Interviewer: The target is a DUF1932 domain-containing protein from Nostocales, possibly just one domain of it.

Target sequence: MLDEELWNEVSTSQPALASILTRSIASMTPKAHRWIGEMEEIAETFKELGLSEHIFHGAADVYRLVEQTSLGKETSQECNRDRPLKDIIATLFQEDISNNL

Starting minibinder: SRERQIRRLRRYRGRAIEAIYAAYSLQYLRREAGADPEELRRLAREFLSSLDAVDAQVDRAIRLLRQ

Predicted structure:
Amino acid sequence: MLDEELWNEVSTSQPALASILTRSIASMTPKAHRWIGEMEEIAETFKELGLSEHIFHGAADVYRLVEQTSLGKETSQECNRDRPLKDIIATLFQEDISNNL
Amino acid sequence: SRERQIRRLRRYRGRAIEAIYAAYSLQYLRREAGADPEELRRLAREFLSSLDAVDAQVDRAIRLLRQ
């Protein structure tokens, strides 16, 4: 799978981050609507300080994408925290290309 | 307030890192089976560099807020 190259690089160079990503992404999707606001508040803080805010606007855009998917529409109780990270990304990808109009 | 801004940065930097990973993963999938392996490795290195930049920029923002 093409996303395996990214995962292999992260797992090799940042193993603690890899462990965190596996757990945190599986549980973050039902709360995507909250993360949009938090990323934009951080972006505003960066802008006020004269620092580039662009990466945080990009992060907010990702959470906007997640919010619109079936995963983002689940309640936290409905969320399956055991979904493999690969399957989560594949779902986001498939629903993004279906909704990208 | 500056204290509230610092708490937000500390609490939610991980959400930015998660979003960046998802974005790069989606970019990988969009490039599909025809992608040049060297381009994919470059994208992975770019992602890792972006993580370091996020951490450094958050630390810089916190330092500026404390001045």

Designer: Every structure and binding outcome here is a computed prediction, and none comes from measurement.

Interviewer: What does R15M, in the binder's first helix, do?

Designer: It is predicted to bind much more weakly than the starting design. Arginine lies against target W35, M39 and Y63. Methionine trades the Y63 packing for E38 but keeps the backbone hydrogen bond to Y63. Farther off, binder Q5 loses its hydrogen bonds to target T45 and E48, while binder R8 and Y12 gain contacts. The losses may outweigh the gains, and the starting design stays.

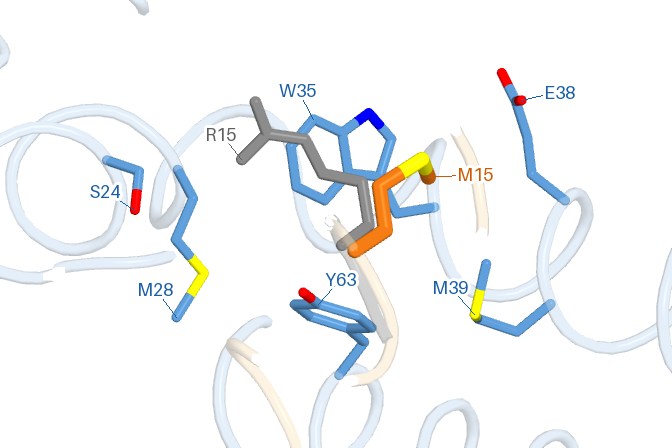
R15M beside target W35, E38, M39 and Y63, with the old side chain gray, the new one orange and target residues blue. Throughout, dashed lines are the polar contacts of just the one model drawn; the text follows the consensus of the predictions, so the two can differ.

Interviewer: How about A19Y with Q57Y, one tyrosine in each helix?

Designer: The pair brings a large predicted loss. Binder A19 sits against target A59, V62 and Y63, whereas tyrosine reaches G58 and gives up Y63. Binder position 57 touches target F46 either way. A ring may be too bulky for the alanine's place, but this variant cannot separate the two mutations.

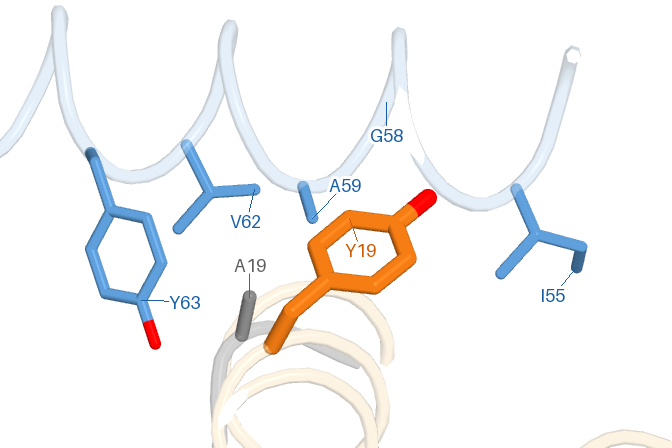
A19Y with target G58, A59, V62 and Y63.

Interviewer: And R15P?

Designer: Predicted affinity rises, making this the best design so far. Proline packs only against target W35 and retains the backbone hydrogen bond to Y63. Binder Y12 now reaches target M39, and binder E18 reaches target M28. Proline usually strains a helix, but here its compact ring may let its neighbors settle closer than arginine or methionine allows. P15 is carried forward.

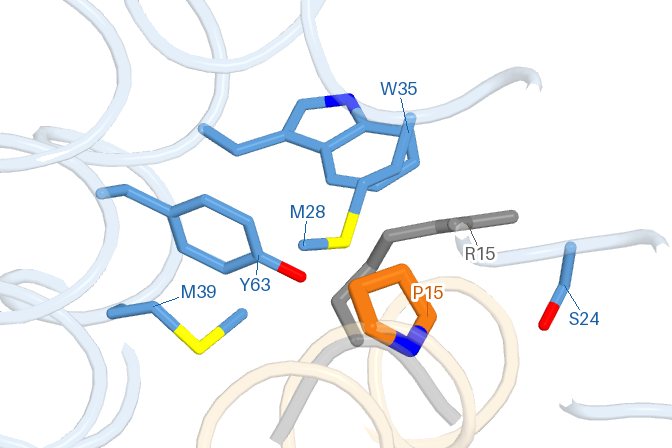
R15P among target M28, W35, M39 and Y63.

Interviewer: What happens with Y12R and A19L together?

Designer: Predicted affinity falls sharply from the best design so far. Arginine keeps the tyrosine's contacts with target W35, E38 and M39, adding I42 and a salt bridge to E38. Leucine touches the same target residues as alanine did, and binder L51 loses target L17. These contacts hardly explain so large a drop, and either mutation could be responsible.

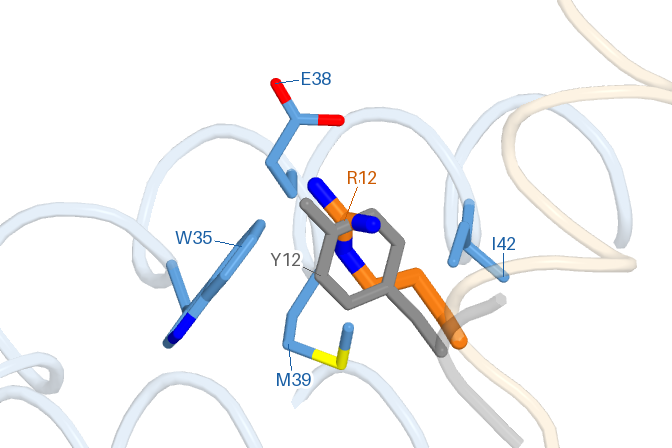
Y12R next to target W35, E38, M39 and I42.

Interviewer: What about A44R, in the second helix?

Designer: It is predicted to be harmless, though no improvement. Alanine touches target L6 and E9, and arginine only E9, with no salt bridge despite the opposite charges. Binder I17 and Y21 pick up target L17 and V10, respectively, while binder E18 loses target M28. These shifts may cancel, and A44 stays.

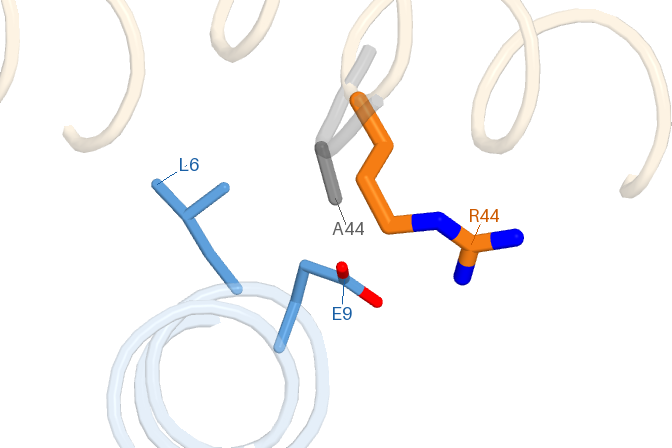
A44R near target L6 and E9.

Interviewer: Does L26I, in the first helix, change anything?

Designer: Predicted affinity is about the same. Leucine rests against target L92 and F93, and isoleucine against target L65 and F93. Exchanging one hydrophobic partner for another with a side chain of equal size looks like an even trade, so the mutation is not kept.

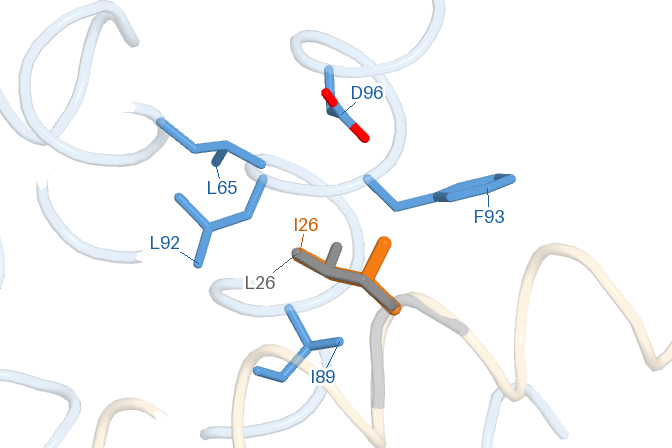
L26I with target L65, L92 and F93.

Interviewer: How does L29Y fare alongside A61G?

Designer: There is no clear predicted gain or loss. Tyrosine retains the leucine's contacts with target I89 and F93 and replaces D3 with L2 and A90. In the second helix, losing alanine's methyl leaves glycine just grazing target F46 and L49. Binder Q57 gains a hydrogen bond to the backbone of target S52. One mutation could be offsetting the other, and neither is adopted.

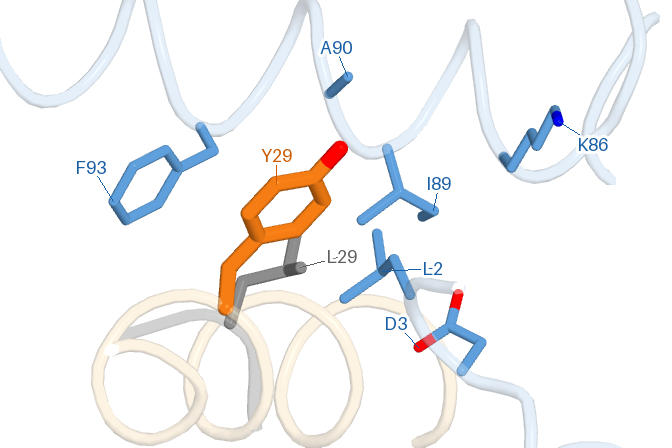
L29Y beside target L2, D3, I89, A90 and F93.

Interviewer: What comes of E18S?

Designer: It is predicted to bind about as tightly as the best design so far. Glutamate hydrogen-bonds to target S24 and lies against S24, I25 and M28. Serine preserves the hydrogen bond but packs only against I25. Neither the charge nor the length seems essential, though E18 remains.

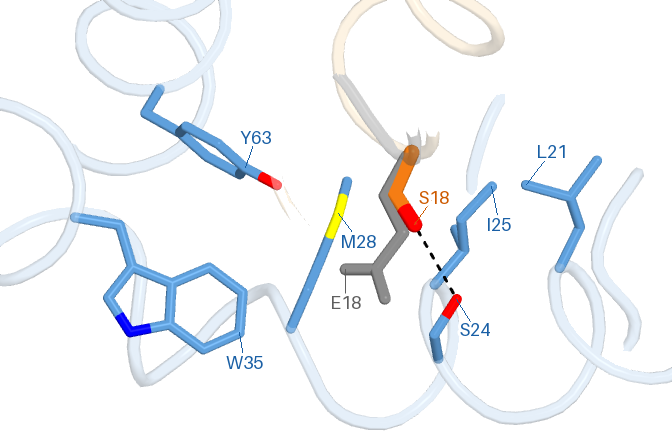
E18S near target S24, I25 and M28.

Interviewer: And R30K, toward the end of the first helix?

Designer: Predicted affinity holds steady. Both side chains are long and positively charged, and both lean on target F93. Their hydrocarbon stems probably serve equally well against that ring. The arginine stays.

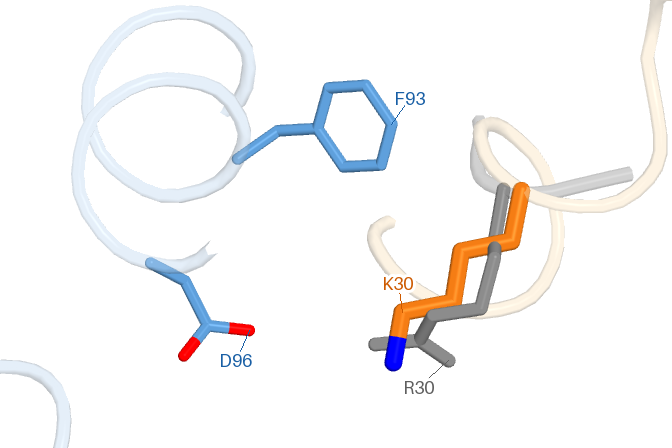
R30K with target F93 and D96.

Interviewer: What do Q5R and R60E do together?

Designer: The combination is predicted to be neutral. Binder Q5 hydrogen-bonds to target T45 and E48, whereas arginine forms a salt bridge with E48 and still packs against T45. In the second helix, position 60 touches target L51 despite the charge reversal. The polar exchange may be roughly even, but the separate effects are unknown, and neither mutation is kept.

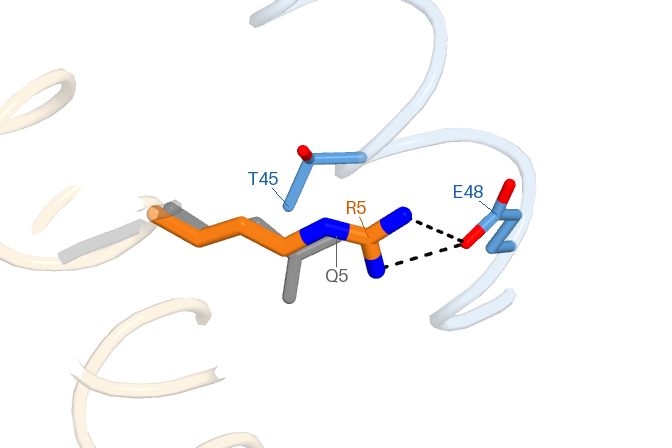
Q5R beside target T45 and E48.

Interviewer: What does A19L do alone?

Designer: It is predicted to bind far more weakly. Alanine nestles against target A59, V62 and Y63, but leucine finds no consistent partner. Binder P15 also loses its backbone hydrogen bond to target Y63, and binder L51 loses target L17. I infer that the larger side chain disturbs the helix's seating. It could also account for the earlier loss with Y12R, leaving that arginine's effect unresolved. A19 stays.

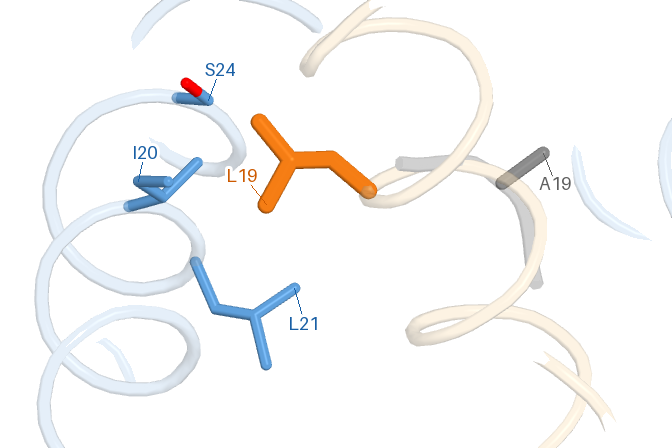
A19L with the old binder laid onto the new pose, near target I20, L21 and S24.

Interviewer: How about I17V with L48E?

Designer: Predicted affinity is essentially unchanged. In the first helix, isoleucine only brushes target L17, and valine brushes L17 and L21. In the second, binder L48 packs against target V10, while glutamate instead hydrogen-bonds to target S13 and sits near the like-charged target E9. The new bond may compensate for repulsion and lost packing. Neither mutation goes forward.

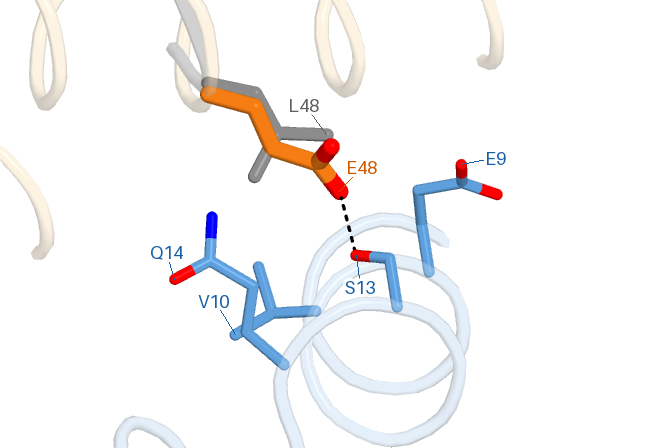
L48E among target E9, V10 and S13.

Interviewer: What is the outcome for Q5M with A19E?

Designer: Predicted affinity is much lower. The binder cannot be placed reliably on the target, so there are no new contacts to trust. Methionine cannot reproduce glutamine's hydrogen bonds to target T45 and E48, and glutamate would bring bulk and charge against target A59, V62 and Y63. The latter fits the other losses at position 19, although both mutations may contribute. Both are dropped.

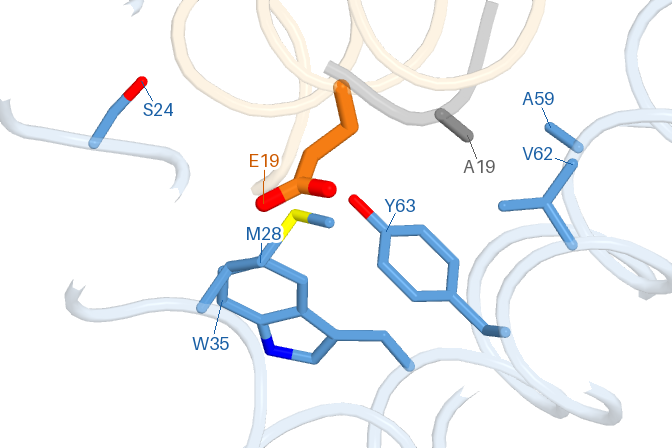
A19E with the variant laid onto the earlier design's pose, beside target A59, V62 and Y63.

Interviewer: And S25N, in the first helix?

Designer: It is predicted to be neither helpful nor harmful. Serine and asparagine both touch target I89, suggesting room for a slightly larger polar group. Binder L65 gains target T45, while binder E18 and F47 lose target M28 and L6, respectively. The serine stays.

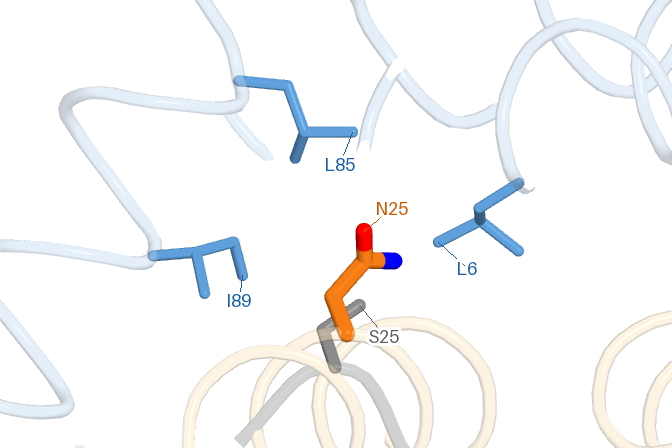
S25N with target L6, L85 and I89.

Interviewer: What does Q57A do in the second helix?

Designer: Predicted affinity hardly moves. Alanine touches target F46 just as glutamine does, so the part of the side chain nearest the backbone probably supplies what is needed. The amide seems dispensable, but removing it offers no advantage, and Q57 remains.

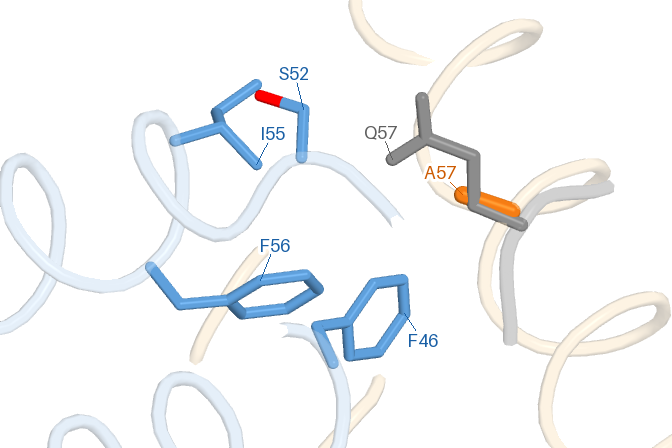
Q57A near target F46, S52, I55 and F56.

Interviewer: How does E18Q compare?

Designer: It is predicted to bind about equally well. Glutamine reproduces glutamate's hydrogen bond to target S24 and its packing against S24, I25 and M28. Taken with the serine variant, this suggests that various polar side chains can serve here, charged or not. E18 is retained.

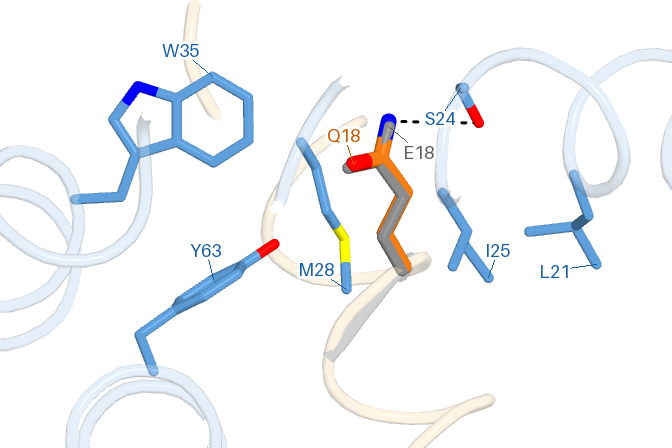
E18Q beside target S24, I25 and M28.

Interviewer: What about A16T with L26F, both in the first helix?

Designer: This variant is predicted to bind more tightly and becomes the best design so far. Threonine keeps alanine's contact with target F56 but loses M39. Phenylalanine keeps leucine's contacts with target L92 and F93 and adds target L65 and I89. Binder P15, Y21 and L65 gain target Y63, I89 and T45, respectively, while binder A44 and L51 lose target L6 and L17. The ring plausibly fills its hydrophobic patch better than leucine or isoleucine, but the credit belongs to the pair.

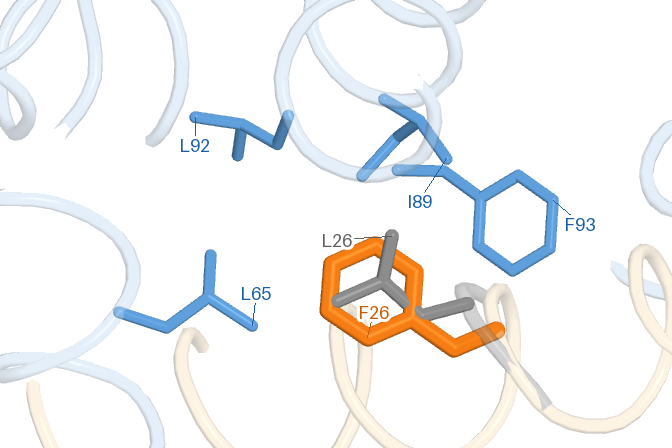
L26F among target L65, I89, L92 and F93.

Interviewer: Which design is best overall?

Designer: The one carrying R15P, A16T and L26F. Its predicted affinity is far higher than the starting design's, and its interface is modelled with confidence.

Final sequence: SRERQIRRLRRYRGPTIEAIYAAYSFQYLRREAGADPEELRRLAREFLSSLDAVDAQVDRAIRLLRQ

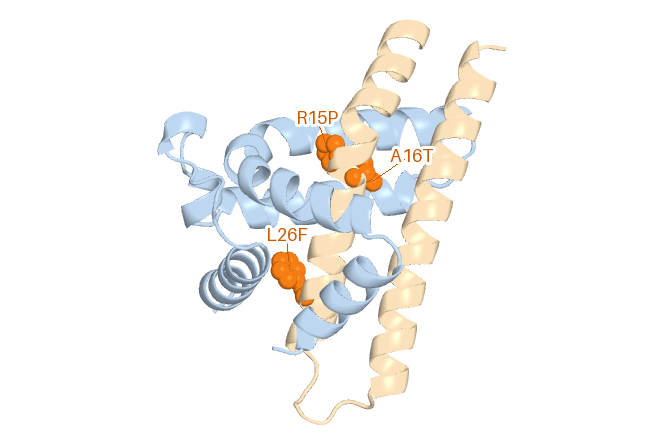
The whole final complex, with the target pale blue, the binder pale orange and the side chains that differ from the start as orange spheres.

Interviewer: What does this target want from a binder?

Designer: The predictions favor a largely hydrophobic interface led by the first helix. Binder Y12 covers target W35, E38 and M39, Y21 lies among target L6, W7, L21, I25, L85 and I89, and Y28 covers target L2, D3 and L6. From the second helix, binder F47 meets target L6 and V10, and binder L64 and L65 meet target L49. Binder Q5 and R8 add polar links to target T45, E48 and E38. Several of these positions are never varied, so their importance is inferred from contacts alone.

The clearest predicted preferences are for tiny alanine at binder position 19, proline at 15, and phenylalanine at 26 paired with threonine at 16. Position 18 accepts several polar side chains that hydrogen-bond to target S24, while 25, 30, 44 and 57 tolerate the replacements tried. The predictions argue against methionine at 15 and against enlarging 19, since every variant with a bigger side chain facing target A59, V62 and Y63 shows a large predicted loss.